A glutamate in a loop of the YcfA family protein from Paenibacillus is the landmark of this site: three consecutive residues of the starting nanobody gather around it. Just beyond it runs a strand, and nearby lies a small hydrophobic patch.

The target sequence is: MPSSGITTGELIRKLLDAECQHIGSKGSHRYFEHAVLPGEKIPVPHAAQLSAKGKDASYIVEKNVKKFLKKIEKAKKLV

The starting nanobody (VHH) is: QVQLVESGGGLVQPGGSLRLSCAASGSIVSIYTVGWYRQAPGEQRESVASMLRSGFILYADSVKGRFTISRDNAKNTVALQMNSLKPEDTAVYYCHAIRQTFDSRTNYWGQGTQVTVSS

Predicted structure:
């Protein structure tokens, strides 16, 4: 479902709750990784960038975070 | 702000065992991940074992079934039991911890302890 108004802070909290680690920033994005997915990174735009891109951009970023979280859970089962 | 001190390294014959210990002190409340890395001469430092805050454990493929990471919260220590040691395990072993806040991450490293597996 689209998540109109989701903030960067909420997306980051979802990643941190799943034990992802903040590895740095590049440009207008923060990058996160998880130990179970070596070499894979997920960018999270700044809140201002999400606002500037409107509802569809917020939905796309949230969708990517959910997909990354699902990938983490699948990888944990294979360990 | 977080100090990590390793112990338990040494010289052992192939097939032998060693137990490494890491004592943590300082501001440990926000520690997210603890673990062990190793570095052989001329090589990059590589992850050996890590334990997430939840207790989820990851091992390098090369040590699975031989090494066991454990944590003692009462003593603020992390241990690595190393069994069936091979010459390829020879390296300096480092205790590692990650403190993480909302948008920052800090890595902490011990001084390292030498493990040498040689006949």
């Amino acid at each position: 479902m689209p998540s109109s108004g989701i903030t960067t802070g909420e997306l980051i909290r979802k990643l941190l709750d799943a034990e992802c680690q903040h590895i740095g920033s590049k440009g207008s994005h923060r990058y996160f990784e998880h130990a179970v997915l070596p070499g894979e990174k997920i960018p999270v735009p700044h809140a201002a960038q999400l606002s500037a891109k409107g509802k569809d951009a917020s939905y796309i970023v949230e969708k990517n975070v959910k997909k990354f979280l699902k990938k983490i859970e699948k990888a944990k089962k294979l360990v | 702000q977080v100090q990590l001190v390793e112990s338990g390294g040494g010289l052992v014959q192939p097939g032998g065992s060693l137990r490494l210990s890491c004592a943590a002190s300082g501001s440990i409340v926000s520690i997210y991940t603890v673990g062990w890395y190793r570095q052989a001469p001329g090589e990059q430092r590589e992850s050996v074992a890590s334990m997430l805050r939840s207790g989820f454990i990851l091992y390098a493929d090369s040590v699975k079934g031989r090494f066991t990471i454990s944590r003692d919260n009462a003593k603020n220590t992390v241990a690595l039991q190393m069994n069936s040691l091979k010459p390829e395990d020879t390296a300096v072993y480092y205790c590692h911890a990650i403190r993480q806040t909302f948008d920052s991450r800090t890595n902490y490293w011990g001084q390292g302890t030498q493990v040498t597996v040689s006949s």

All structures and changes in binding described here are computed, and none has been measured. Numbering runs sequentially along each chain and follows no antibody scheme.

The glutamate is target E19, held by L52, R53 and S54 of the binder's CDR2 loop. From the same loop, F56 and L58 cover the patch formed by target A35, V36, K76 and V79. The binder's CDR3 meets the target strand Q21, H22 and I23, and T33 in CDR1 hydrogen-bonds to Q21. Every mutation is made on the binder, in the best design so far, called the current lead.

Trial 1 makes D103E in CDR3, where the aspartate's backbone hydrogen-bonds to target H22. The variant scores level with the starting design and is not kept. The longer glutamate forms a salt bridge with target R30 in place of that bond, so one polar contact may simply offset the other.

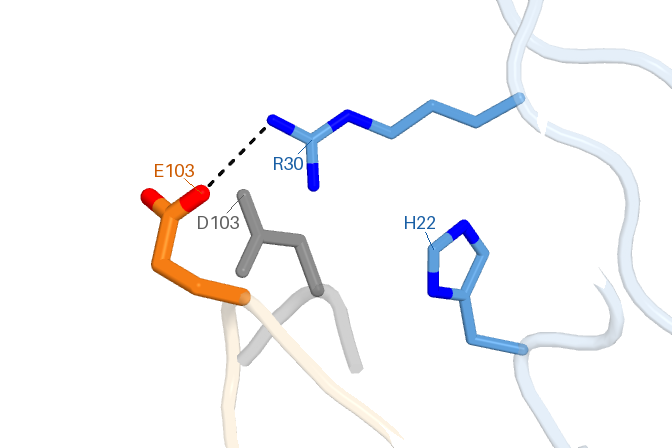
D103E near target H22 and R30, with the old side chain in gray, the new one in orange and the target's residues in blue. Throughout, dashed lines are the polar contacts of just the one model drawn; only those that persist from model to model count as bonds in the text.

Trial 2, F56Q, replaces the CDR2 ring that rests on target V36, K76 and V79. It is predicted to diminish binding greatly, and F56 stays. The model cannot place this variant reliably on the target. A polar amide is probably a poor partner for two valines and the hydrocarbon stem of a lysine.

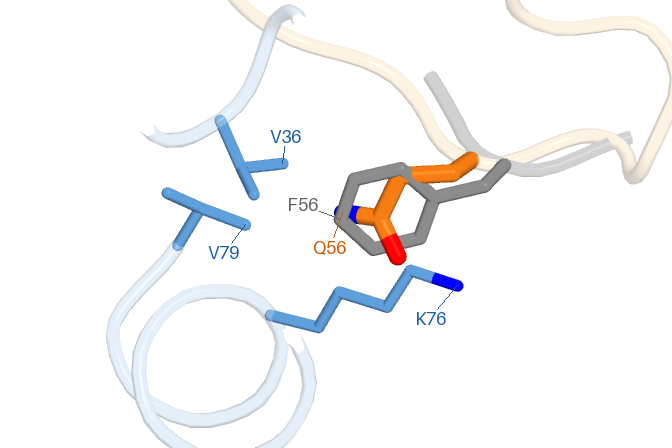
F56Q with target V36, K76 and V79.

Trial 3 turns to CDR1 with Y32L, at a tyrosine that only grazes target L16 and C20. The variant scores above the starting design and becomes the current lead. Leucine lies against target E19, while binder T33 loses its hydrogen bond to Q21 and binder R105 its packing on H22. A smaller side chain may fit this loop more easily than a bulky ring that makes little contact.

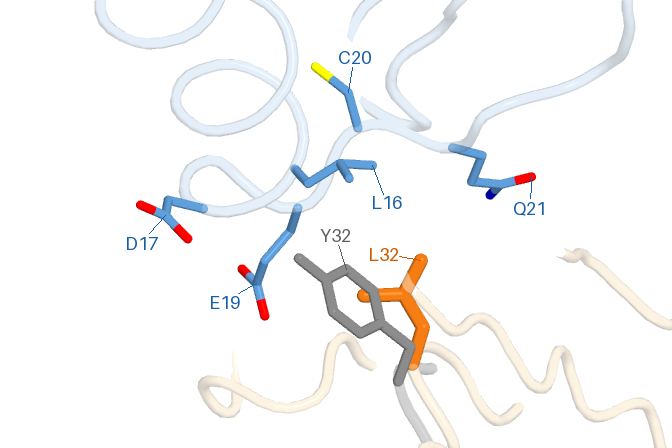
Y32L beside target L16, D17, E19, C20 and Q21.

In trial 4, L52V shortens the CDR2 leucine that leans on target E19. By the model, this design is far less likely to bind, and it is dropped. No dependable arrangement of the complex emerges. Valine is also hydrophobic, but it branches closer to the backbone, so it may fall short of E19 or disturb the hydrogen bonds of binder R53 and S54.

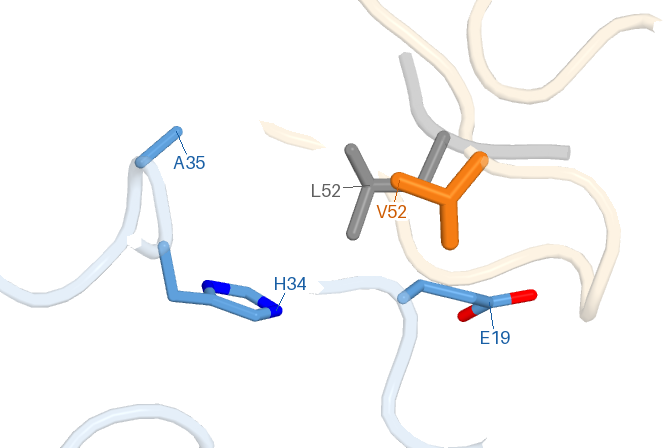
L52V with target E19, H34 and A35.

Trial 5 tests L32M on the CDR1 leucine now touching target E19. Predicted binding hardly changes, and leucine is retained. Methionine finds no lasting contact, though binder R53 gains a hydrogen bond to the backbone of target L16. The tie suggests that the earlier gain owes more to removing tyrosine than to touching E19.

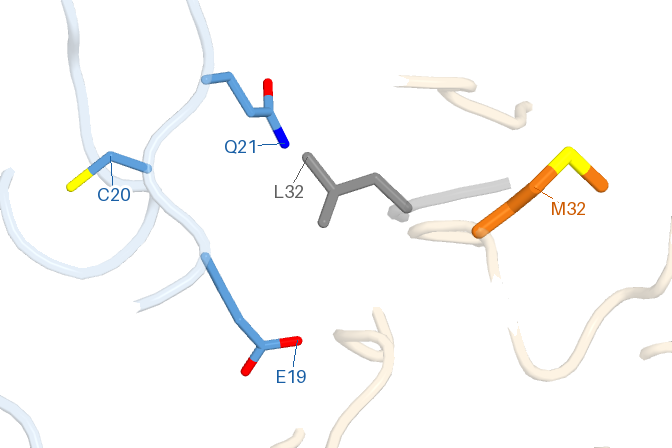
L32M near target E19, C20 and Q21.

Trial 6, I98V, trims a CDR3 residue that just brushes target Q21. It scores about the same as the current lead, which keeps I98. Valine touches Q21 just as lightly, and binder T33 recovers its hydrogen bond to that residue. The extra carbon of isoleucine seems to contribute little.

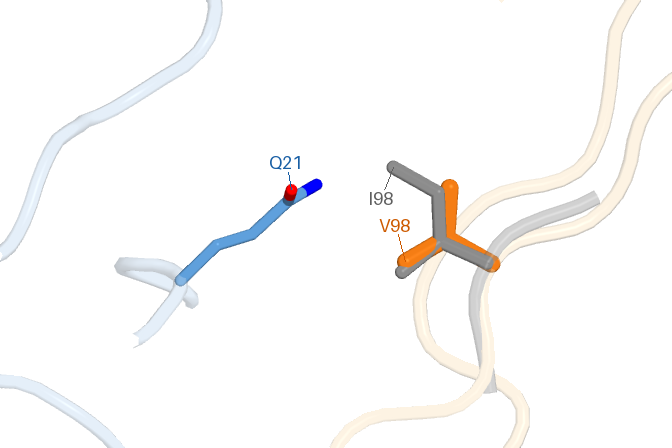
I98V next to target Q21.

Trial 7 makes D103F, at an aspartate that has no stable target contact in the current lead. The model finds the variant neither more nor less likely to bind, and it is set aside. The ring settles against target R30, as aromatic groups often do with arginine. Reaching R30 by charge or by packing apparently brings little net benefit from this position.

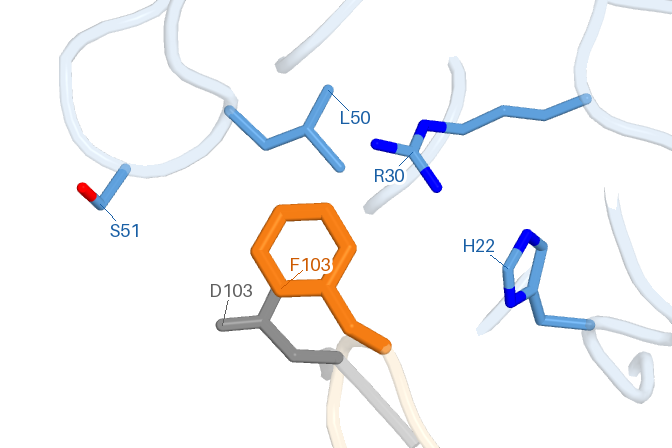
D103F with target H22, R30, L50 and S51.

Trial 8 introduces S104G, removing the side chain of a CDR3 serine with no regular partner on the target. The mutation is predicted to boost binding and joins the current lead. Glycine only skims target H22, too little contact to explain the gain. It can adopt backbone angles unfavorable to other residues, which may help the loop lie along the target strand.

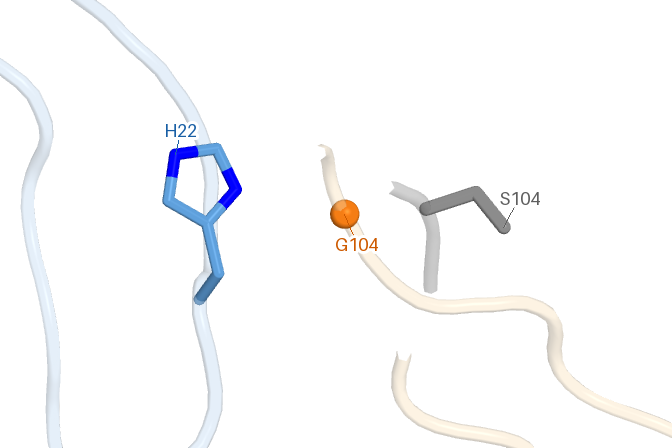
S104G beside target H22.

Trial 9 combines F102I, D103E and G104S in CDR3. Beforehand, F102 rests on target G9 and I12, the D103 backbone hydrogen-bonds to target H22, and G104 grazes that histidine. The combination scores far below the current lead and is discarded. I102 touches I12 and makes a backbone hydrogen bond to H22, but E103 and S104 have no persistent contacts. Binder L32 gains packing on target E19 and Q21, and binder Q100 trades contact with L16 for a hydrogen bond to the C20 backbone. Losing the glycine plausibly contributes, as may losing the ring, but their effects cannot be separated here.

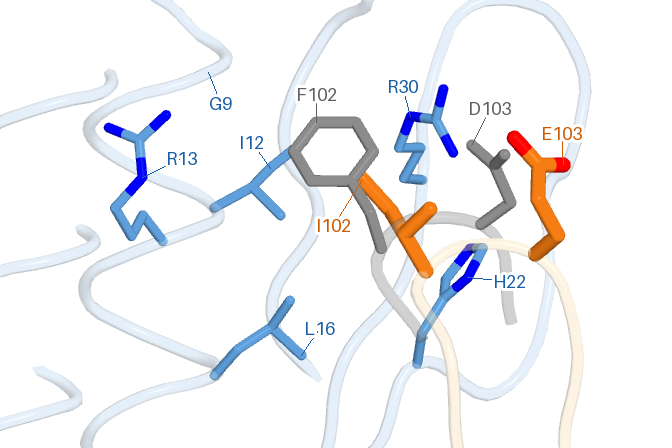
F102I and D103E with target G9, I12, R13, L16, H22 and R30.

Trial 10 brings together L52V, I98F and R105I. On the target, the leucine contacts E19, the isoleucine brushes Q21, and the arginine hydrogen-bonds to Q21, lies on I23 and forms a salt bridge with E33. Predicted binding falls steeply, so the current lead stands. The model gives no trustworthy placement from which to read contacts. L52V could account for the drop, given its effect alone, which leaves the other two mutations unjudged.

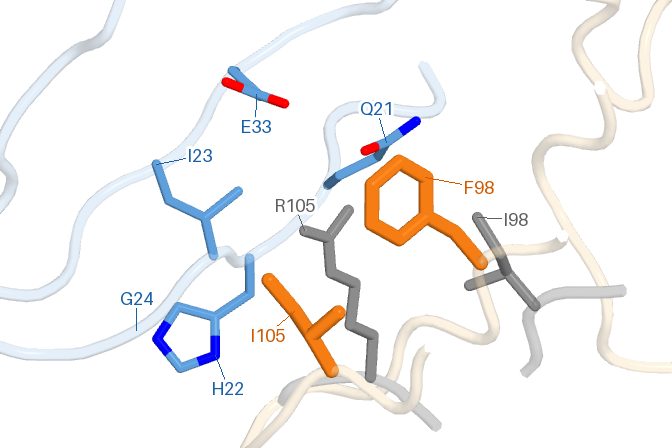
R105I and I98F near target Q21, H22, I23, G24 and E33.

Trial 11 applies F102S, D103N and R105L, changing the ring on target G9 and I12, the aspartate bonded to target H22, and the arginine spanning target Q21, I23 and E33. This design is less likely to bind, by the model, and is not carried forward. S102 and N103 make only glancing contacts, while L105 lies across Q21, H22 and I23 without the arginine's polar bonds. Binder L32 gains packing on target Q21, but binder Q100 loses its packing there and on L16. A looser CDR3 is a likely cause, though no single mutation can be blamed.

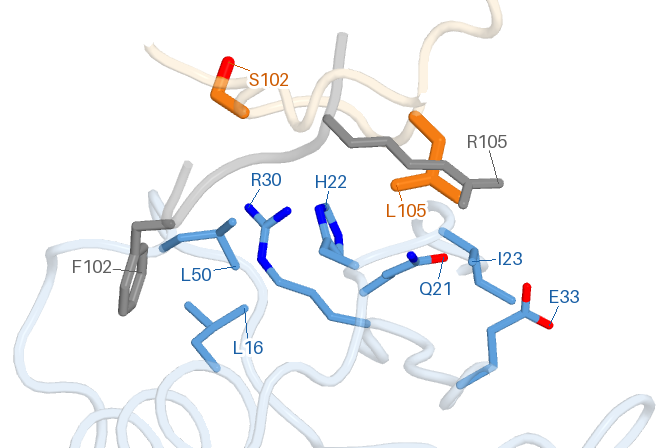
R105L and F102S with target L16, Q21, H22, I23, R30, E33 and L50.

Trial 12 repeats D103E, now next to G104, with the aspartate's backbone bonded to target H22. Predicted binding is essentially unchanged, and so is the current lead. Glutamate keeps the bond, and binder L32 picks up contact with target E19. A bond made through the backbone needs no particular side chain, which may explain the tolerance.

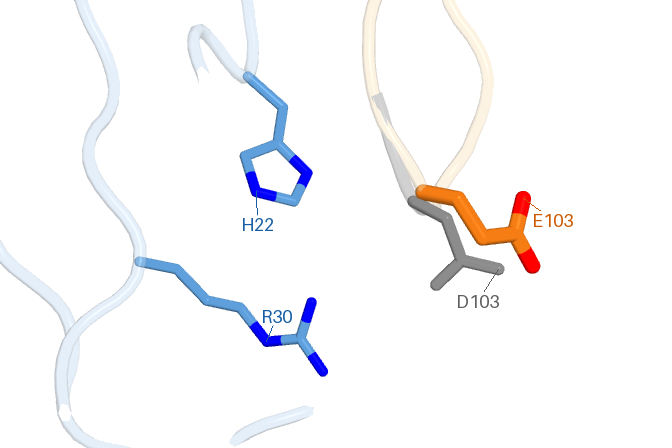
D103E beside target H22 and R30.

Trial 13 groups V34M, D103E and R105S. V34 in CDR1 has no consistent target contact, D103 bonds to target H22, and R105 engages target Q21, I23 and E33. Together the mutations are predicted to boost binding, and all three enter the current lead. M34 stays out of the interface, and E103 keeps the backbone bond. S105 gives up I23 and the salt bridge, but it nestles against Q21 and hydrogen-bonds to both Q21 and the H22 backbone. Binder L32 also gains contact with target E19 and Q21. The small serine may let CDR3 approach the strand more closely, although this trial does not isolate it.

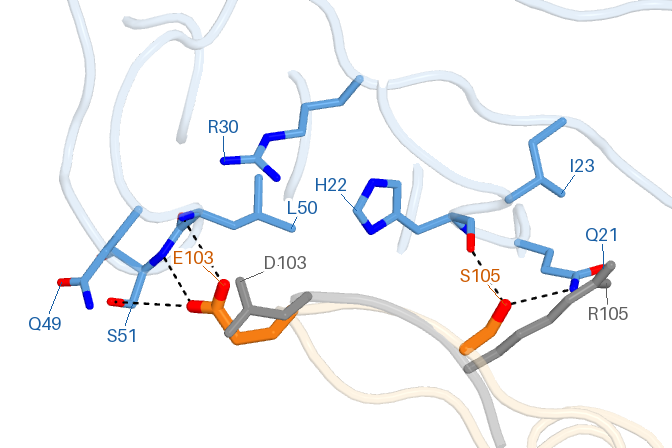
R105S and D103E with target Q21, H22, I23, R30, Q49, L50 and S51.

Trial 14 makes I57A in CDR2 along with R99L and E103R in CDR3. Of the old residues, only E103 has a steady contact, its backbone bond to target H22. The variant scores above the current lead and replaces it. Neither A57 nor L99 engages the target, and R103 merely grazes H22, so the contacts do not explain the gain. An effect on loop shape or overall charge is possible.

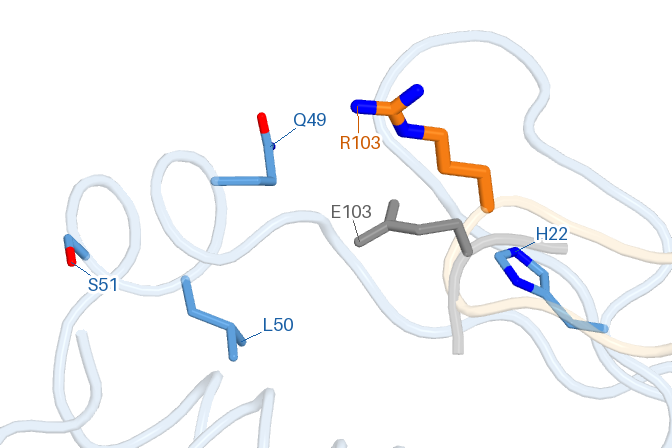
E103R near target H22, Q49, L50 and S51.

In trial 15, F56Y adds a hydroxyl to the ring that covers target V36, K76 and V79. The mutation is predicted to diminish binding, and phenylalanine remains. Tyrosine keeps V36 and K76 but loses V79, and binder L58 comes away from both valines. The hydroxyl probably needs room or water, shifting the pair on the patch. Like F56Q, this points to a preference for a nonpolar side chain.

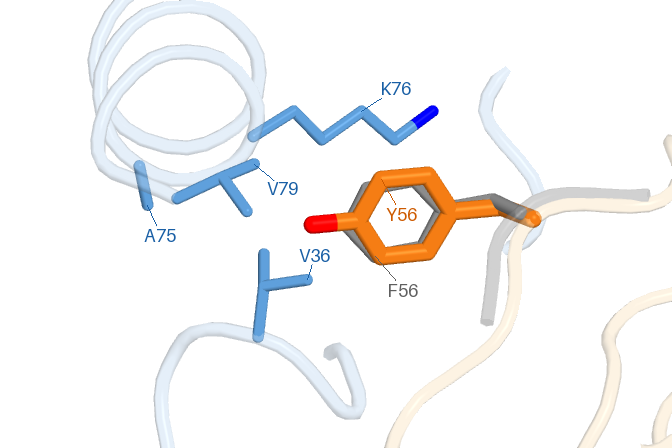
F56Y with target V36, A75, K76 and V79.

Trial 16, S105R, restores the original arginine where serine sits against target Q21 and hydrogen-bonds to it and to the H22 backbone. By the model, the variant is less likely to bind, so serine stays. Arginine regains target I23 and the E33 salt bridge, and it keeps the Q21 hydrogen bond and a backbone-to-backbone bond with H22. However, the serine's packing on Q21 and its side-chain bond to the H22 backbone disappear. Binder L32 also loses target E19, and binder Q100 loses its bond to C20 and its packing on Q21. This single change isolates position 105 and suggests that a close fit to the strand is worth more than the salt bridge.

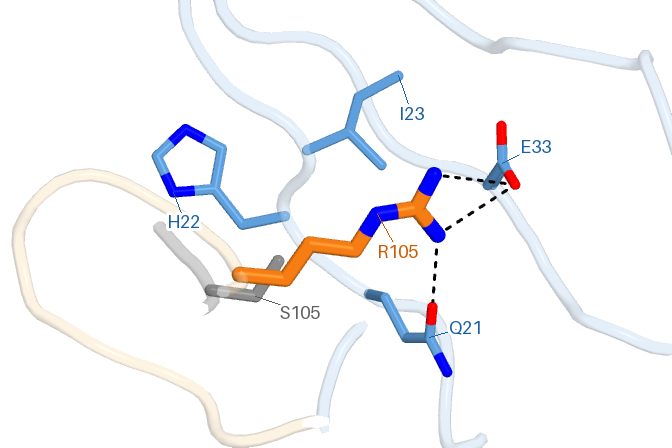
S105R beside target Q21, H22, I23 and E33.

The best design overall is the lead from trial 14, which is predicted to bind far better than the starting nanobody. Relative to the start, it carries Y32L, V34M, I57A, R99L, D103R, S104G and R105S, and its interface is modelled with confidence.

Its sequence is: QVQLVESGGGLVQPGGSLRLSCAASGSIVSILTMGWYRQAPGEQRESVASMLRSGFALYADSVKGRFTISRDNAKNTVALQMNSLKPEDTAVYYCHAILQTFRGSTNYWGQGTQVTVSS

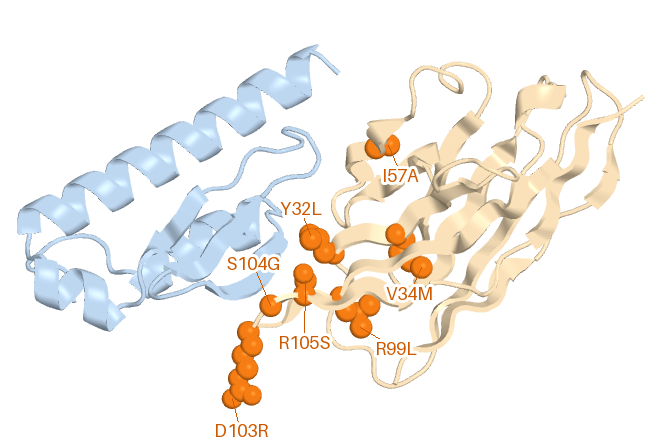
The whole final complex, with the target in pale blue, the binder in pale orange and the side chains that differ from the start as orange spheres.

The predictions favor a binder that holds three parts of this target. At target E19, they favor leucine at binder position 52, alongside the hydrogen bonds from R53 and S54, and leucine or methionine over tyrosine at 32. On the patch around target V36 and V79, they favor the nonpolar pair F56 and L58. Along target Q21 and H22, they favor a close-fitting CDR3, with glycine at 104 and a small, hydrogen-bonding serine at 105. Binder Q100 and F102 also carry this part of the interface, with the ring finally resting on target R30, though neither is tested alone.

Position 103 tolerates quite different side chains, and 98 accepts isoleucine or valine. The predictions argue against valine at 52, polar groups at 56 and, less certainly, removal of the ring at 102. They also disfavor arginine at 105, where a salt bridge appears to come at the cost of close contact with the strand.